Q: The target is a ubiquitin-like domain-containing protein from Percomorphaceae, possibly just one domain of it.

Target sequence: MGEIYQVVVQDFTGKKICIDLCHTEEEMQRFTVGQLKEKITEKLPEAAGKLREEIRLTFADKRLEGDTSLLSEYGIHHLSIIWMVTIPVTSHM

Starting nanobody, numbered sequentially: QVQLVESGGGLVQAEGSLRLSCLVSGDLFITYSLGWYRQAPGKQREFVARIFTSGKIYYADSVRGRFTISKDNSKKTLYLQMGSLQPEDTAVYYCRLGPFLDYWGQGTQVTVSS

In silico complex, binder last:
Amino acid sequence: MGEIYQVVVQDFTGKKICIDLCHTEEEMQRFTVGQLKEKITEKLPEAAGKLREEIRLTFADKRLEGDTSLLSEYGIHHLSIIWMVTIPVTSHM
Amino acid sequence: QVQLVESGGGLVQAEGSLRLSCLVSGDLFITYSLGWYRQAPGKQREFVARIFTSGKIYYADSVRGRFTISKDNSKKTLYLQMGSLQPEDTAVYYCRLGPFLDYWGQGTQVTVSS
Repeated sequence: MGEIYQVVVQDFTGKKICIDLCHTEEEMQRFTVGQLKEKITEKLPEAAGKLREEIRLTFADKRLEGDTSLLSEYGIHHLSIIWMVTIPVTSHM
Repeated sequence: QVQLVESGGGLVQAEGSLRLSCLVSGDLFITYSLGWYRQAPGKQREFVARIFTSGKIYYADSVRGRFTISKDNSKKTLYLQMGSLQPEDTAVYYCRLGPFLDYWGQGTQVTVSS
């Protein structure tokens, strides 16, 4: 059985999507918020067109900010539950 | 640093075709997904199409069947082949790397006359 590191992404409707991230602890320690967003947008057709500012991710009531920030800096680990909200871009002047 | 340069826009009559190109400088072309967006005057930017590194492609419903996104890894170029163009396709078209990096080109104007 191959090792796999995953997180669970959940929206406010209760929909849960398991996202495969990587296969080693070393890779997991280097995984970024931006890479997570890439994995989410690939799996969810409704997210494929969203811009960076149109997807908000939260873990343990902390907003994941900075697409180059590491998931490990937020304490995100295998099977962590990450909350997702999509935001319309109507406010971008 | 990554730069994106769109080209291929212009004035075309309804039902016409155009092919847009986006040259991506730097080493991120094959690492992240690439997408096309457009913005008409006074409107928010809207999604057109995205191609993932896996080859998976998504289109906005308004362009499905008329537009084709593709890329050439050796030329670091993203393409949008636009067919059956209508006046409502008039907009500035932008290419963009995926949600990881906030890089946009300057845009290329597409104007479709009736």

A: All structures and binding effects here come from prediction rather than measurement.

Q: Round 1 is Y58E/F100L. The binder's Tyr58, in CDR2, hydrogen-bonds to the target's Glu42 backbone and rests against its Pro45 and Ala48. Phe100, in CDR3, grazes target Glu38 and Asp67. What happens?

A: Predicted binding is reduced, and no reliable pose emerges. Glutamate removes a ring and brings negative charge near Glu42, which may contribute.

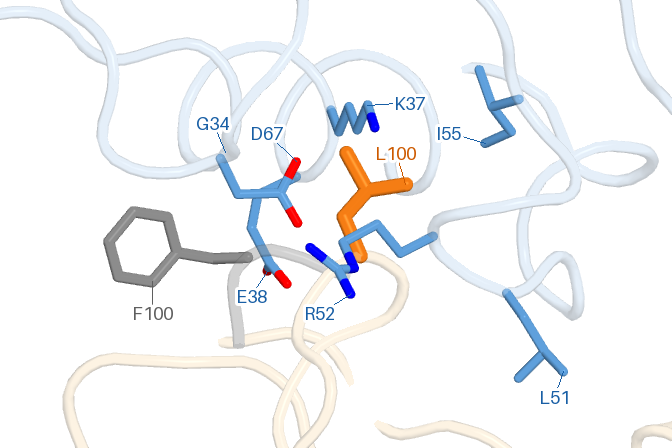
F100L, laid onto the earlier pose near target Glu38 and Asp67, with the old side chain gray, the new orange and target residues blue. Only one of the repeated predictions is pictured each time, with dashes for its possible hydrogen bonds; the discussion ignores those that don't recur across predictions.

Q: Round 2, Y58Q/G98R, replaces that tyrosine again, along with CDR3's Gly98, which brushes target Glu38.

A: This is a poorer predicted binder, with an uncertain pose. Glutamine can hydrogen-bond but lacks a flat ring, and arginine may crowd position 98.

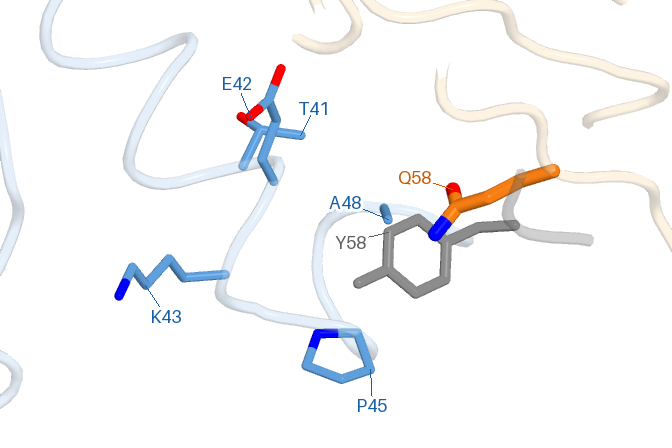
Y58Q beside target Glu42, Pro45 and Ala48.

Q: Round 3 is S54R/Y58F/P99D. Besides Tyr58, it changes CDR2's Ser54, hydrogen-bonded to target Glu42, and CDR3's Pro99, lying against target Glu38 and Thr41.

A: It is predicted to weaken binding, leaving no dependable pose. Phenylalanine lacks tyrosine's hydrogen-bonding hydroxyl, and aspartate could repel Glu38.

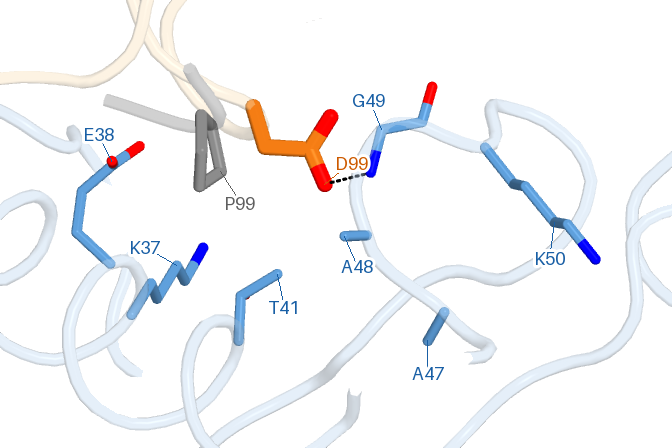
P99D near target Glu38 and Thr41.

Q: In round 4, Y32N/D102N, CDR1's Tyr32 leans on target Glu38, and CDR3's Asp102 forms a salt bridge with target Arg52. The result?

A: A predicted gain, and the new baseline. Both asparagines make only glancing contact, but the binder's Arg50 gains a salt bridge to Glu38 and a hydrogen bond to target Thr41. Removing the bulky tyrosine may give it access, though neither edit is isolated.

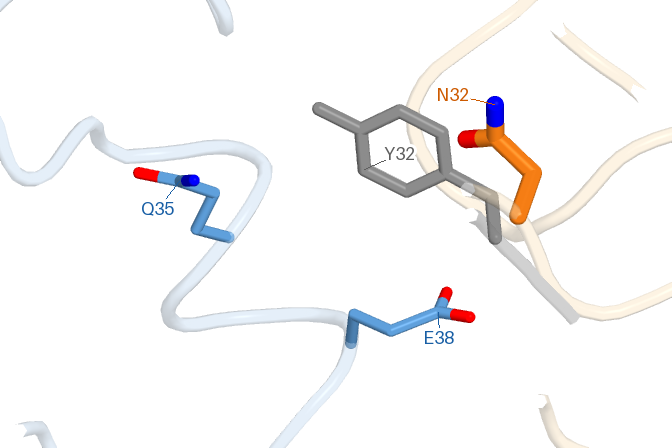
Y32N beside target Gln35 and Glu38.

Q: Round 5 is G98F/N102S. Binder Gly98 skims target Glu38, and Asn102 skims target Arg52.

A: Predicted binding is reduced, without a trustworthy pose. Such faint contacts explain little, though a large ring may not fit at 98.

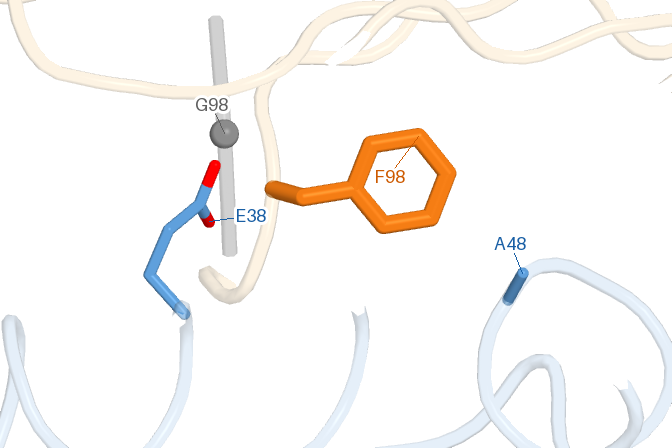
G98F near target Glu38 and Ala48.

Q: Round 6 is F52I/S54Y/R96L. CDR2's Phe52 covers target Glu38, Thr41 and Glu42, and Ser54 bonds to Glu42. CDR3's Arg96 sits against target Leu51, near the like-charged Arg52.

A: The edits are predicted to diminish binding. Ile52 reaches only Glu42, while Tyr54 and Leu96 hardly engage. The binder's Ser33 and Arg50 also lose their bonds to Glu38, which probably outweighs any relief from repulsion.

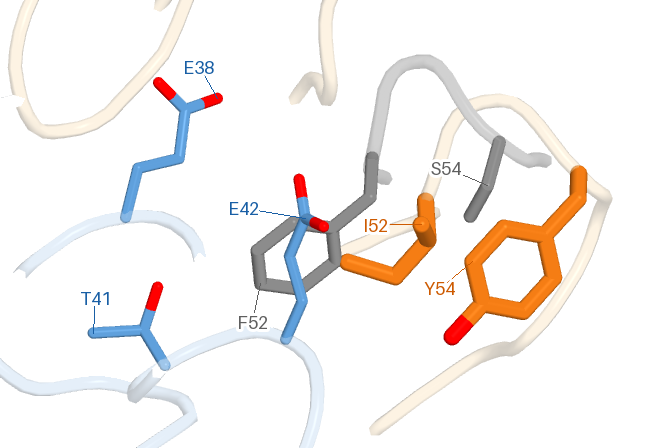
F52I and S54Y beside target Glu38, Thr41 and Glu42.

Q: Round 7, S33N/F52L/Y58V, changes CDR1's Ser33, hydrogen-bonded to target Glu38, and both CDR2 rings, which span the target from Glu38 to Ala48.

A: A large predicted loss follows, with no credible pose. Branched side chains probably cannot replace the rings' broad surfaces, and asparagine may not fit serine's place.

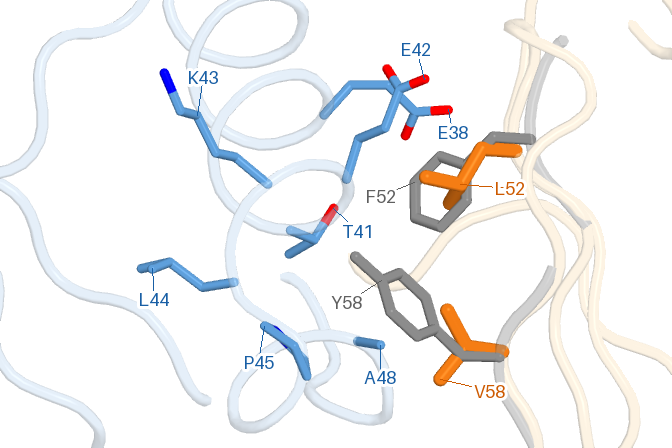
Y58V and F52L, laid onto the earlier pose near target Glu38, Glu42 and Pro45.

Q: Round 8 is R50S/F52K. Alongside Phe52, CDR2's Arg50 pairs with target Glu38 and hydrogen-bonds to Thr41 and the Ala48 backbone.

A: This is a much poorer predicted binder, its pose unresolved. Serine is likely too short for those partners, and lysine's charge at 52 evidently does not compensate.

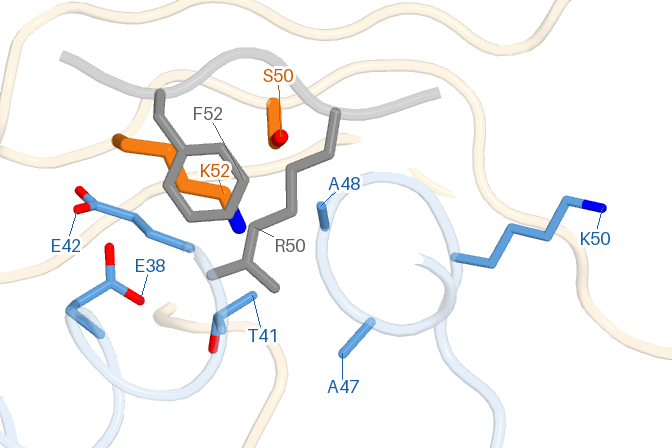
F52K and R50S near target Glu38, Thr41 and Ala48.

Q: Round 9 is G98N/P99Y/L101R, all in CDR3. Gly98 brushes target Glu38, Pro99 now contacts target Leu51 and the Arg52 backbone, and Leu101 grazes Arg52.

A: Predicted binding is improved, so this becomes the baseline. Asn98 hydrogen-bonds to Glu38 and Arg52, Tyr99 keeps a backbone bond to Arg52, and Arg101 stays peripheral. Binder Asn102 gains a hydrogen bond to target Glu53. The added polar contacts plausibly help, but the edits share the credit.

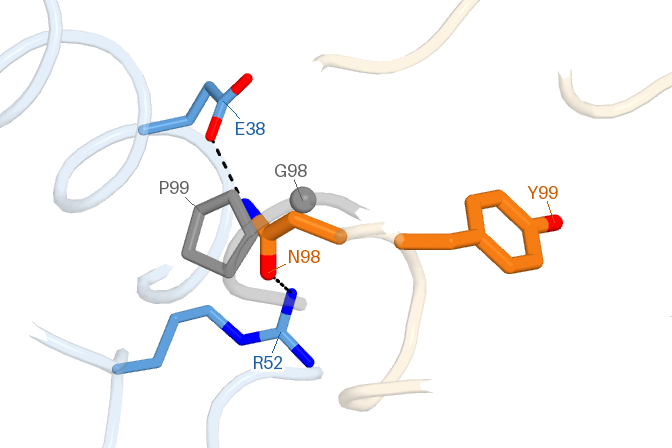
P99Y and G98N near target Glu38 and Arg52, with the old binder laid onto the new pose.

Q: Round 10 is R96H/F100S/N102H. Binder Arg96 touches target Leu51, Phe100 touches target Thr68 and makes a backbone bond to Arg52, and Asn102 bonds to Glu53.

A: They are predicted to weaken binding sharply, and the pose is uncertain. Serine may fall short of Thr68, and histidine may miss Glu53.

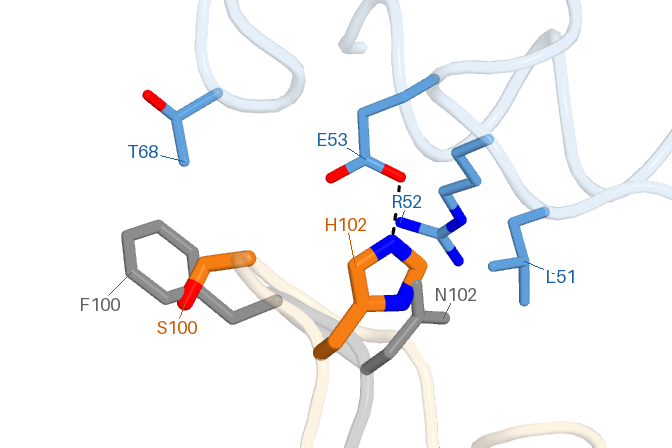
N102H and F100S near target Arg52, Glu53 and Thr68.

Q: What about round 11, R50K/F52R/Y99F? Binder Arg50 and Phe52 both engage target Glu38 and Thr41, while Tyr99 makes a backbone bond to target Arg52.

A: Predicted binding is greatly reduced, with no reliable pose. Lysine keeps the charge but lacks arginine's forked tip for bridging several partners. Losing the ring at 52 may compound that.

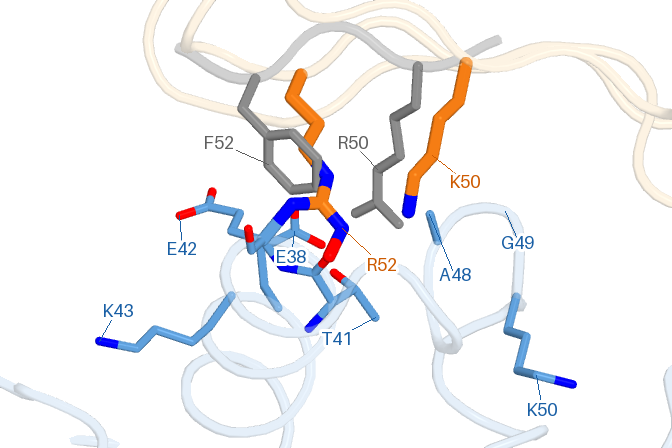
F52R and R50K near target Glu38, Thr41 and Glu42.

Q: Round 12 is Y58H/F100Q. Binder Tyr58 still bonds to the target's Glu42 backbone and lies against Glu42, Pro45 and Ala48. Phe100 meets target Arg52 and Thr68.

A: This is a better predicted binder and the next baseline. His58 preserves all those contacts, probably because it offers both a ring and a hydrogen-bond donor, unlike the earlier replacements. Gln100 retains only Thr68. Framework Arg45 and Tyr94 newly reach target Met93, which may explain the gain.

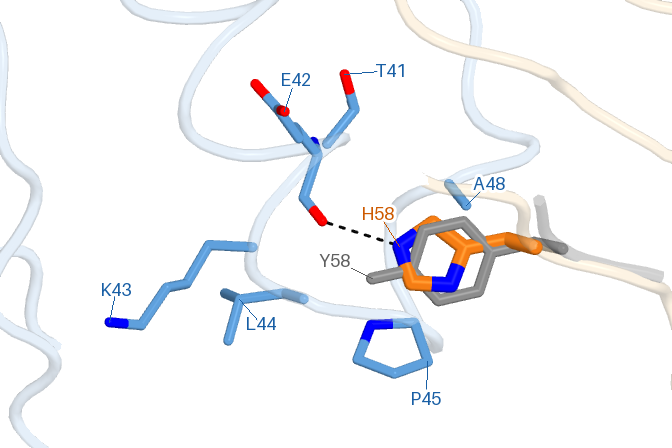
Y58H beside target Glu42, Pro45 and Ala48.

Q: Round 13 is R50K/S54G/N98L. Binder Arg50 holds target Glu38, Thr41 and Ala48, Ser54 bonds to target Glu42, and Asn98 to target Arg52.

A: The predicted loss is large, and no convincing pose remains. Glycine and leucine have no hydrogen-bonding side chains, and lysine again seems an inadequate substitute.

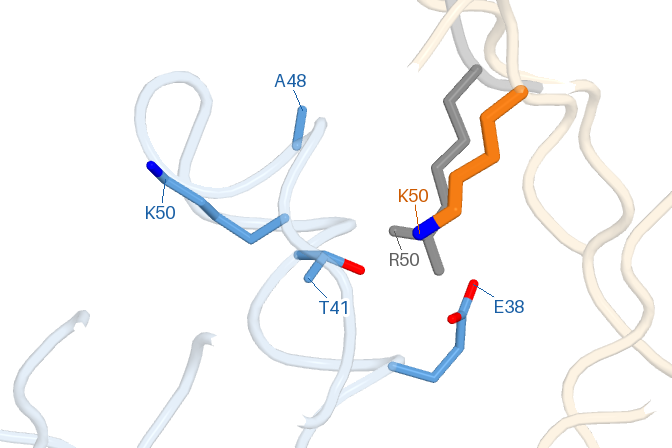
R50K near target Glu38, Thr41 and Ala48.

Q: Round 14 is R96W/N102Q, with binder Arg96 against target Leu51 and Asn102 bonded to target Glu53.

A: It is predicted to diminish binding. Both contacts survive and Gln102 adds one with target Arg52, though framework Trp104 loses target Met93. The contacts do not clearly explain the decline.

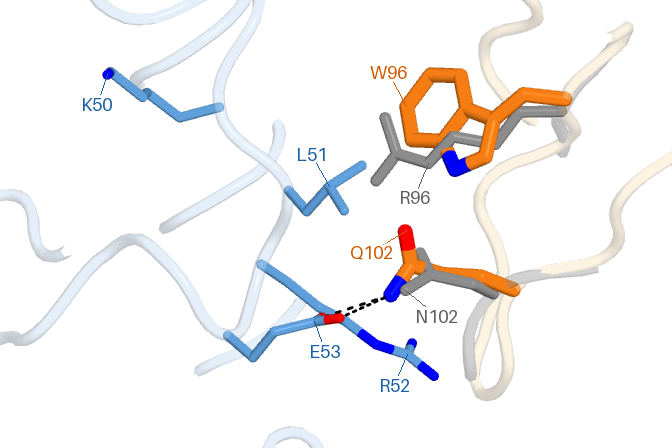
N102Q and R96W near target Leu51, Arg52 and Glu53.

Q: Round 15 is S33R/K56H. Binder Ser33 bonds to target Glu38, and CDR2's Lys56 rests on target Glu42.

A: Predicted binding is much reduced. His56 keeps its contact, and Arg33 gains a Glu38 salt bridge and several hydrogen bonds. However, the pose shifts and framework Tyr37 loses target Gly49 and Leu51, suggesting that the long arginine displaces the binder.

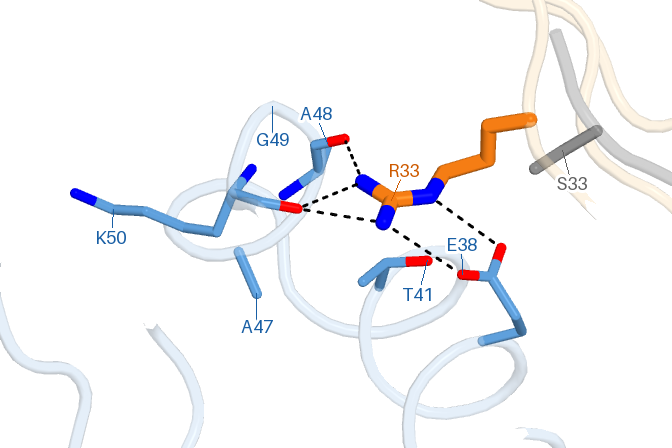
S33R near target Glu38, Thr41, Ala48 and Lys50.

Q: Round 16 is R50P/R101K. Binder Arg50 links target Glu38, Thr41 and Ala48, whereas Arg101 only skims target Arg52.

A: This is predicted to weaken binding severely, without a dependable pose. Proline, the likelier cause, cannot make arginine's bonds and may distort the strand.

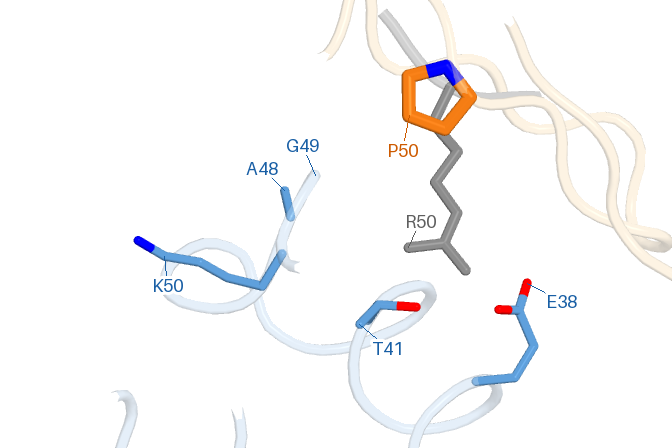
R50P near target Glu38, Thr41 and Ala48.

Q: Which design is best overall?

A: The round 12 design, carrying Y32N/Y58H/G98N/P99Y/F100Q/L101R/D102N, is a far better predicted binder than the start, with a confidently modelled interface.

Its sequence: QVQLVESGGGLVQAEGSLRLSCLVSGDLFITNSLGWYRQAPGKQREFVARIFTSGKIHYADSVRGRFTISKDNSKKTLYLQMGSLQPEDTAVYYCRLNYQRNYWGQGTQVTVSS

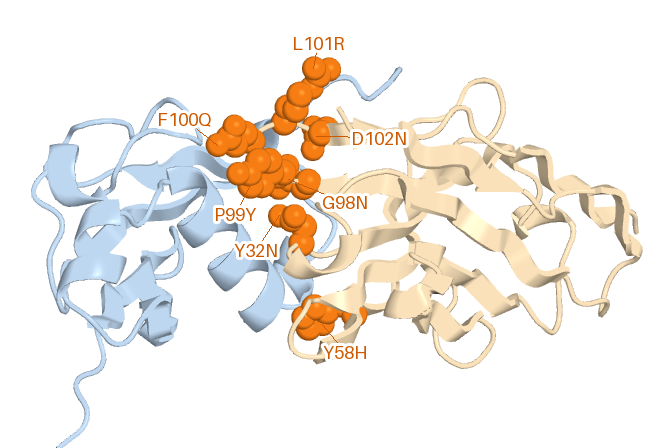
The final complex, target pale blue and binder pale orange, with changed side chains as orange spheres.

Q: What does this target want from a binder?

A: The predictions favor a precise fit against the target's helical Glu38, Thr41 and Glu42: arginine at binder position 50, an aromatic ring at 52, small hydrogen-bonding serines at 33 and 54, and a ring that can donate a hydrogen bond at 58. In CDR3, they favor compact asparagines at 98 and 102 for target Arg52 and Glu53. Framework Tyr37, Phe47, Arg45, Tyr94 and Trp104 supply broad packing across target Gly49, Leu51 and Met93.

They disfavor replacing Arg50, even with lysine, removing the CDR2 rings, and adding bulk at 33 or 98. Because edits come in groups, these preferences are inferences, but new contacts appear to offer little when they disturb the existing fit.